User: The target is the bacterial PhnB protein, with this sequence: MNTIELDMIVTDSLVALRTYRSVFDVAVIQETSFDPGLNEAVFSIYGLTIHLLDENPDYQLAAPKENQIFPFWINVTVSDINITFNKALNSGFTEIQPITNIPDFGVSNAVLQDPFGYQWMLHEVHEEKSPEELEKMMKETFKG

The starting design is an antibody Fv: VH: QVQLQESGPGLVAPSQSLSITCTVSGFSLTLNSVNWVRQPPGKGLEWLGMIRSSGDTYYNSALKSRLSISKDNSKSQVFLKMNSLHTDDTARYYCARDQYYALAYWGQGTTLTVSS VL: DIVLTQSPASLSASVGETVTITCRASGNIKYYLAWYQQKQGKSPQLLVYYAFLLNDGVPSRFSGSGSGTQYSLKINSLQPEDFGSYYCQHLYDNTATFGGGTKLEIK

Predicted structure:
Amino acid sequence: MNTIELDMIVTDSLVALRTYRSVFDVAVIQETSFDPGLNEAVFSIYGLTIHLLDENPDYQLAAPKENQIFPFWINVTVSDINITFNKALNSGFTEIQPITNIPDFGVSNAVLQDPFGYQWMLHEVHEEKSPEELEKMMKETFKG
Amino acid sequence: QVQLQESGPGLVAPSQSLSITCTVSGFSLTLNSVNWVRQPPGKGLEWLGMIRSSGDTYYNSALKSRLSISKDNSKSQVFLKMNSLHTDDTARYYCARDQYYALAYWGQGTTLTVSS
Amino acid sequence: DIVLTQSPASLSASVGETVTITCRASGNIKYYLAWYQQKQGKSPQLLVYYAFLLNDGVPSRFSGSGSGTQYSLKINSLQPEDFGSYYCQHLYDNTATFGGGTKLEIK
């Protein structure tokens, strides 16, 4: 069976695992217990498997640099955006975009940066809209 | 189960040398660091140094001229040596395992008294 | 070398009170700060690492916070077993240092 997983280089994979566990519901699959630079942690988050790898110049593993701009988010749909957002702020995440309710689209969104430099989009669906409904609402919005 | 246990001479005369052994179990010295910390009676904690998995050693700059840390990976032992002992070196000596850039596991410590 | 200034040096409080102990670093330590509890005659025990992560088995009434050069340990609703000494510590790369400690005594 084909599958897809994400590898993320961080300053400390064991710390990162515990940071994400404090914010999200995760299932720990595997972790090592070695010196910094030698560790790996693997967890599942809402059906996605993520591999965390320690930064290690000897193996050309580099964590995000300070103020690095990423052309993507890790987009997570959550049941209660307020709870998850507050957990993230208490776990060293910083706010990039505040919780924004968009009633016409039936969603709320927020963007946060974690302590390791990766960005997360939090997404809550209040009312599901069909693709046709969303297209219609987009057309109405842009007509002015 | 991670365990660390210190053993040492208990009583040593001034100007002599100290040798303390930290025996570890439940983890490998080839993949983990061990730190040494001391605590004089009624006083705070003082970091002495560490030996990393690689065998590289690092020391408290104030004490480095008198300290030597080594290990024997096959025996699961780490050794602390301190020369030119003074009565101010009287303390409880701990070894501890580094995890998370914190000292997550500690031995019970062993007391060294430096007295004539 | 990083220097940690821990305050207060001693603190008296009653069961049920909330206390805060602070640790100020001489430079930016980027969350690499741990807190330890030491009861009389015992080895130190890790409470908090990476400034805000609770070690396994530590009660949720303990919390760590801070960033940059300023860090705190907060103990909500003090219990009798919380009295003892507390130390902050910075360990990163190849060096470590402890704060001077805080004695927490029953009032």

How does it sit on the target?

Reply: The structures and binding outcomes here are all computational estimates, with no measurement behind them. Residues are numbered sequentially along each chain, not by an antibody scheme.

The heavy chain holds the target loop from S33 to P36. Heavy L31, S33 and S53 hydrogen-bond to target D35, heavy R97 and Q99 do so to target S33, and heavy Y101 rests against target P36. Heavy Y100 and light Y49, Y50, F52 and L53 cover a helical patch made of target L14, V15, R18 and T19, reaching out to target S91, G92 and F116. This design is the initial baseline.

User: What happens with heavy Y100H and light F52G together?

Reply: The pair is predicted to weaken binding greatly, so the baseline stays. Heavy Y100, in CDR-H3, lies against target L14 and R18 and hydrogen-bonds to the arginine. Light F52, in CDR-L2, covers target T19, S91 and G92. The candidate cannot be placed reliably on the target, so its new contacts are unknown. Shrinking one ring and deleting the other probably costs buried surface, but neither substitution can be blamed separately.

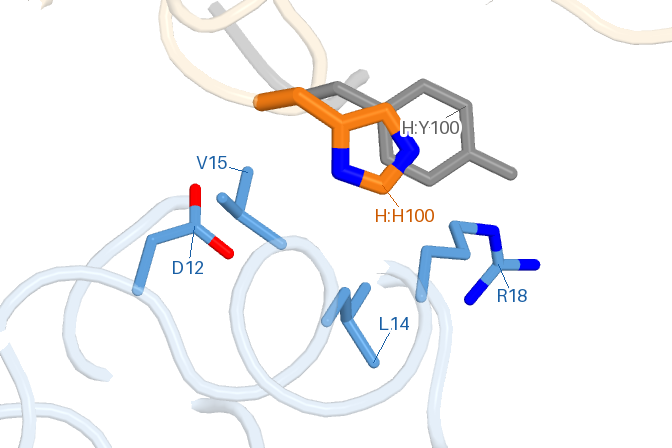
Heavy Y100H, with the old side chain in gray, the new one in orange, and target D12, L14, V15 and R18 in blue. In every panel, a dashed line is a polar contact in that particular model; the text follows the consensus of the predictions, so the two can differ.

User: What about heavy L31P?

Reply: It is predicted to be tolerated, with no gain, and is not kept. At this CDR-H1 position, proline touches target F34 and makes a backbone-to-backbone hydrogen bond with target D35, just as leucine does. Proline has no amide hydrogen, but its carbonyl can still accept a bond. The negative charge of heavy D98 also comes close to that of target D35.

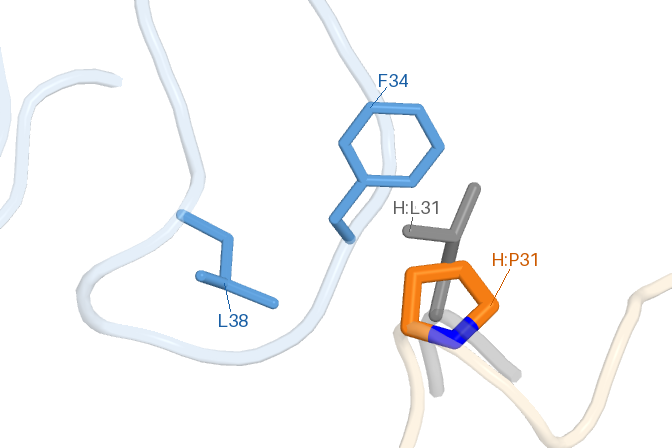
Heavy L31P beside target F34 and L38.

User: How does heavy Y100V fare?

Reply: Predicted binding is about the same, and the baseline stands. Valine keeps the contact with target L14 and adds target V15, but gives up tyrosine's packing and hydrogen bond with target R18. Light Y49 loses its hold on that arginine too, and heavy D98 again approaches target D35. The new hydrophobic contact may offset these losses.

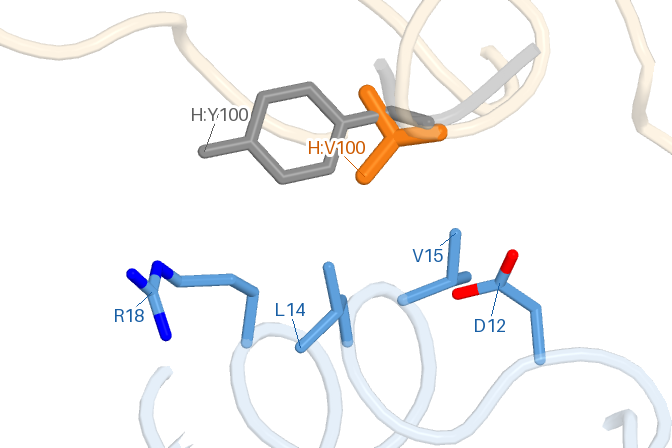
Heavy Y100V with target D12, L14, V15 and R18.

User: And an aromatic ring in CDR-H1, heavy L31Y?

Reply: This is predicted to be neutral, so leucine stays. Tyrosine meets target F34 and preserves the main-chain hydrogen bond to target D35, but its larger side chain finds no additional partner.

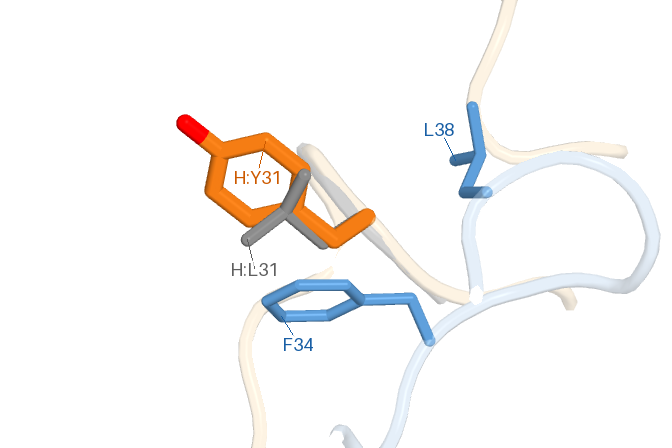
Heavy L31Y near target F34 and L38.

User: What does a charge do there, with heavy L31D?

Reply: It too is predicted to be tolerated, without displacing the baseline. Aspartate retains the same contacts with target F34 and D35. Since such different side chains behave alike, this position probably contributes mainly through its backbone.

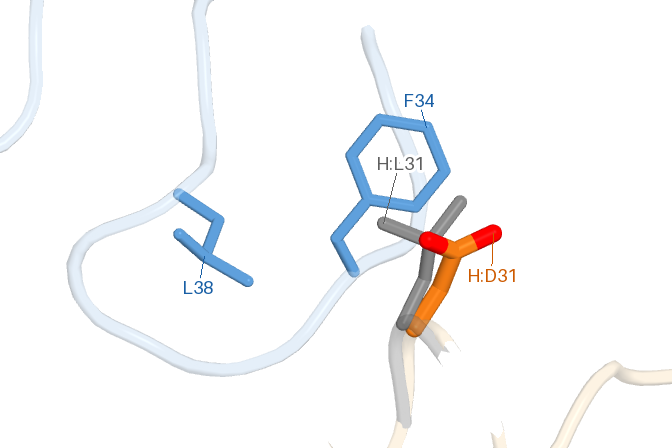
Heavy L31D alongside target F34 and L38.

User: Suppose heavy Y100V is combined with light L53T.

Reply: Predicted binding is weaker, and the candidate is set aside. Heavy V100 again trades target R18 for V15. In CDR-L2, light L53 leans on both of those residues, whereas threonine reaches only the arginine. Light Y49 loses its hydrogen bond to target R18, and heavy D98 nears target D35. A new hydrogen bond from heavy Y101 to the target T11 backbone and a salt bridge from light D56 to target R21 do not make up the difference.

Because heavy Y100V alone is neutral, the shorter, more polar threonine is the likely cause, at least in this pairing.

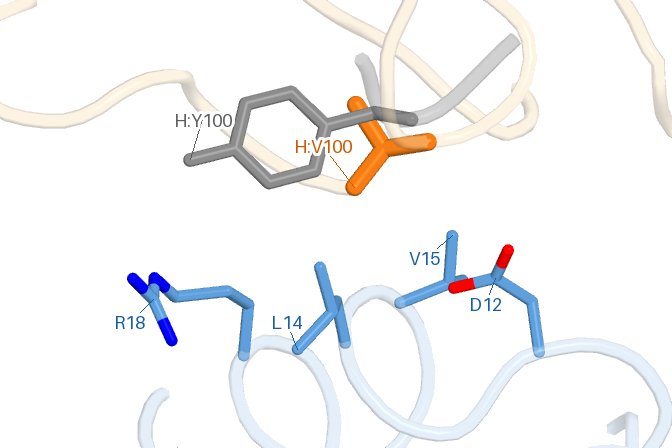
Heavy Y100V facing target D12, L14, V15 and R18.

User: What comes of heavy S54R with light Y50F?

Reply: This candidate is predicted to strengthen binding and becomes the baseline. Heavy S54, in CDR-H2, has no lasting contact with the target, while the long, positive arginine forms a salt bridge with target D58. In CDR-L2, light F50 keeps tyrosine's contacts with target V15 and F116 and adds P115, a nonpolar patch that plausibly suits a ring without a hydroxyl.

Elsewhere, heavy Y100 picks up target V15, light Y92 hydrogen-bonds to target E55, and heavy D98 sits near target D35. The substitutions arrive together, so their shares of the gain are unknown.

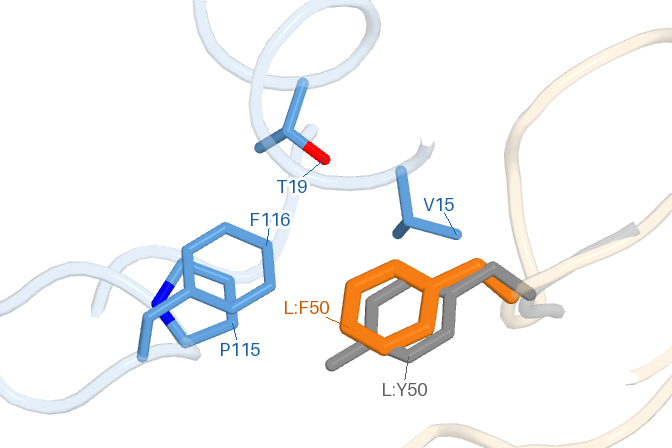
Light Y50F among target V15, T19, P115 and F116.

User: On that baseline, what do light Y31H and light D93K do?

Reply: They are predicted to be advantageous, and both are carried forward. Light D93, in CDR-L3, has no stable partner on the target, but lysine forms a salt bridge with target E55. In CDR-L1, light Y31 touches target G92 and P115 and hydrogen-bonds to the glycine's backbone; histidine keeps only the packing against G92. Light Y32 also settles against target T11. Reversing a charge near an acidic residue may outweigh the lost contacts, though neither substitution is seen alone.

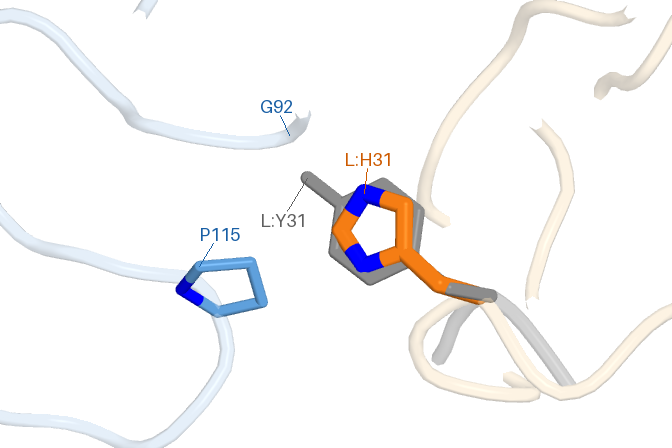
Light Y31H next to target G92 and P115.

User: What if heavy Y100F removes the hydroxyl in CDR-H3?

Reply: Predicted binding is essentially unchanged, so tyrosine remains. Phenylalanine still covers target L14, V15 and R18, but cannot make the hydroxyl's hydrogen bond to the arginine. Light L53 also slips off target V15. As with valine, the result suggests that this hydrogen bond is dispensable when nonpolar packing remains.

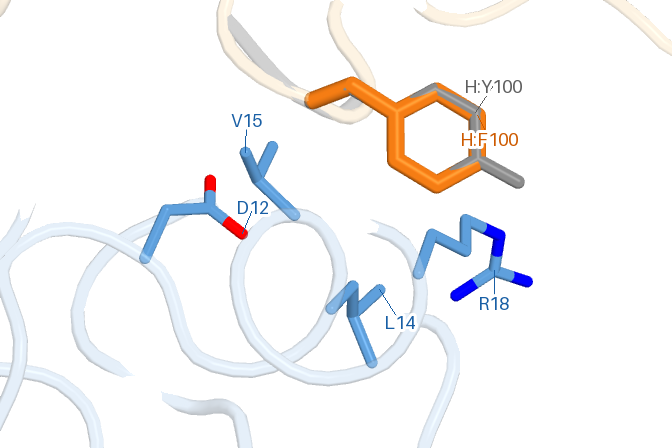
Heavy Y100F with target D12, L14, V15 and R18.

User: How about heavy N32Q?

Reply: It is predicted to be tolerated without benefit, and the baseline holds. This CDR-H1 asparagine only grazes target S33, F34 and D35. The longer glutamine hydrogen-bonds to the target S33 backbone and lies against F34, while light Y32 gains contact with target D12. However, heavy R97 and Q99 lose their hydrogen bonds to target S33, so the change looks like an exchange of partners.

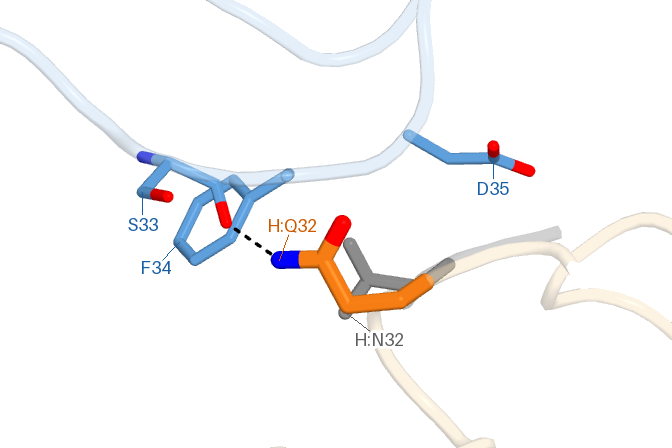
Heavy N32Q beside target S33, F34 and D35.

User: And heavy Y100F together with heavy A102S?

Reply: The pair leaves predicted binding about level, and neither is kept. Heavy F100 again preserves the packing on the helix without the bond to target R18, and light L53 loses target V15. Heavy position 102, in CDR-H3, makes no persistent target contact as alanine or serine, so the added hydroxyl appears to offer the interface nothing.

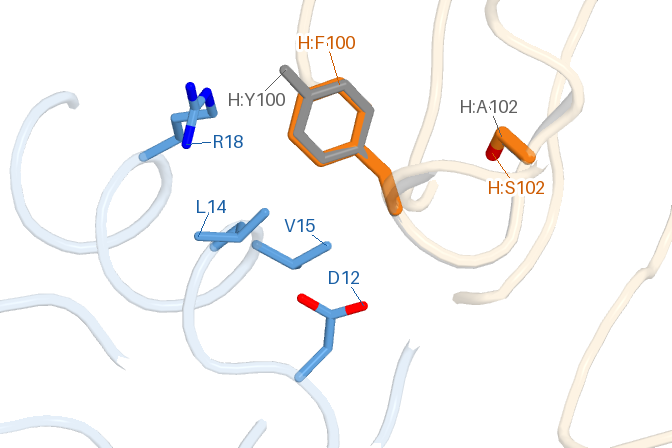
Heavy Y100F and heavy A102S, shown with target D12, L14, V15 and R18.

User: What does light N94Y do?

Reply: Its predicted effect is neutral, and the baseline is unchanged. Neither asparagine nor tyrosine engages the target consistently from this CDR-L3 position. Heavy R52 gains a hydrogen bond to the target P36 backbone, with no evident benefit.

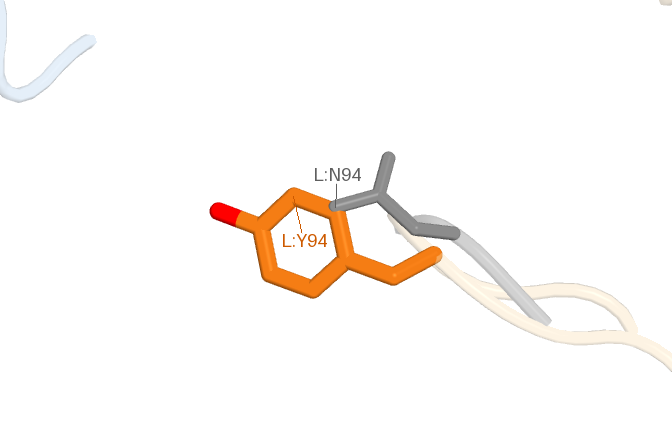
Light N94Y, with no target residue close enough to be drawn.

User: What happens when heavy N32Q and heavy Y100F are paired?

Reply: Binding is predicted to stay about the same, so the pair is not adopted. Heavy Q32 again reaches the target S33 backbone and F34, light Y32 meets target D12, and heavy R97 and Q99 give up their bonds to target S33. Heavy F100 keeps its packing but lacks the bond to target R18. These individually neutral substitutions show no sign of cooperating.

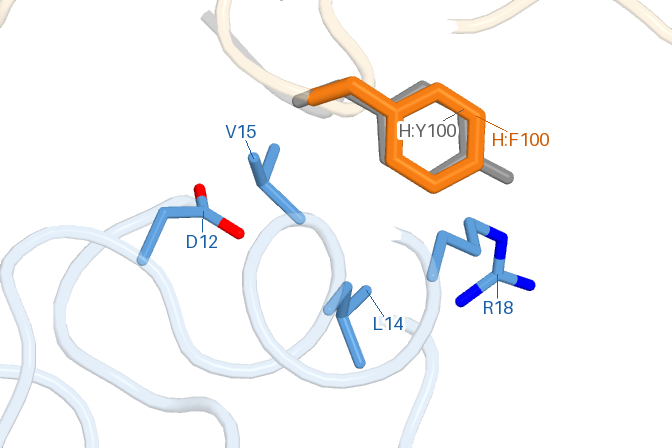
Heavy Y100F near target D12, L14, V15 and R18.

User: What about heavy A104L?

Reply: Predicted binding is stronger, making this candidate the baseline. Neither alanine nor leucine at this CDR-H3 position is in steady touch with the target, so direct contacts do not explain the gain.

The changes lie elsewhere. Heavy N32 hydrogen-bonds to the target S33 backbone, heavy R52 rests on target P36, and heavy Q99 meets target L14. Meanwhile, heavy R97 and Q99 lose their bonds to the target S33 side chain, and heavy D98 leaves target P36. The bulkier leucine may reshape or support the loop, but that is an inference.

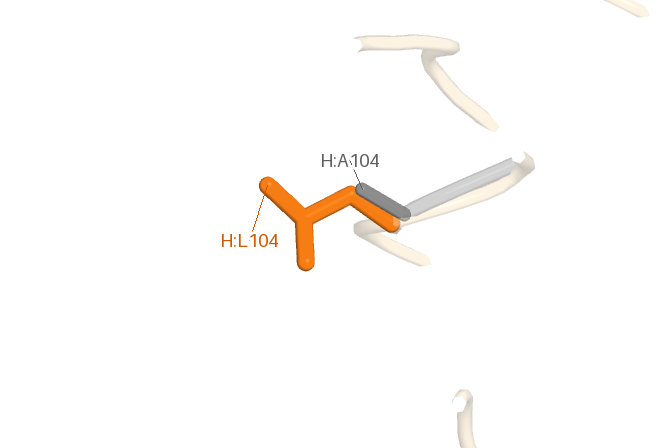
Heavy A104L, with no target residue near enough to show.

User: Which design is best overall?

Reply: It carries heavy S54R and A104L with light Y31H, Y50F and D93K. Its predicted binding is far stronger than the starting design's, and its interface is modelled with confidence.

Its sequence is: VH: QVQLQESGPGLVAPSQSLSITCTVSGFSLTLNSVNWVRQPPGKGLEWLGMIRSRGDTYYNSALKSRLSISKDNSKSQVFLKMNSLHTDDTARYYCARDQYYALLYWGQGTTLTVSS VL: DIVLTQSPASLSASVGETVTITCRASGNIKHYLAWYQQKQGKSPQLLVYFAFLLNDGVPSRFSGSGSGTQYSLKINSLQPEDFGSYYCQHLYKNTATFGGGTKLEIK

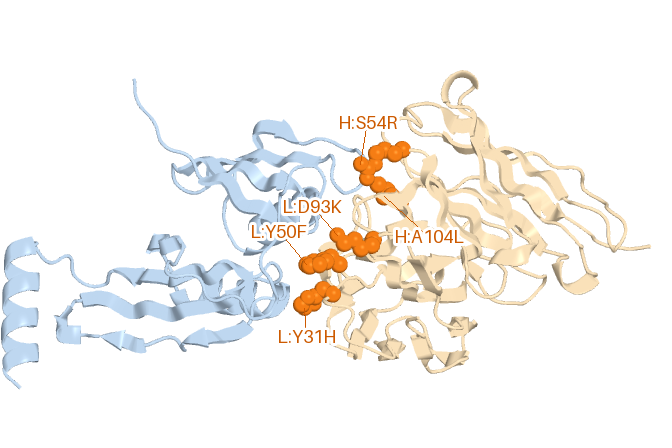
The whole final complex, with the target in pale blue, the binder in pale orange, and side chains that differ from the start as orange spheres.

User: What does this target want from a binder?

Reply: The predictions favor a polar grip on the target loop from S33 to P36. Small hydroxyl side chains at heavy S33 and S53, the heavy L31 backbone and a salt bridge from heavy R52 hold target D35, while heavy N32 and R97 bond to the target S33 backbone.

On the helical patch and its neighbors, they favor nonpolar or aromatic cover from heavy Y100 and light Y49, F50, F52 and L53. They also favor long, positive side chains facing acidic ones, with heavy R54 at target D58 and light K93 at target E55, although each gain comes with a companion substitution. Leucine is preferred to alanine at heavy 104, apparently for an indirect reason.

Heavy 31 accepts varied side chains, and heavy 100 accepts valine or phenylalanine, without improvement. The combinations to avoid trim the hydrophobic cover on both chains at once: heavy Y100V with light L53T is predicted to be damaging, and heavy Y100H with light F52G severely so.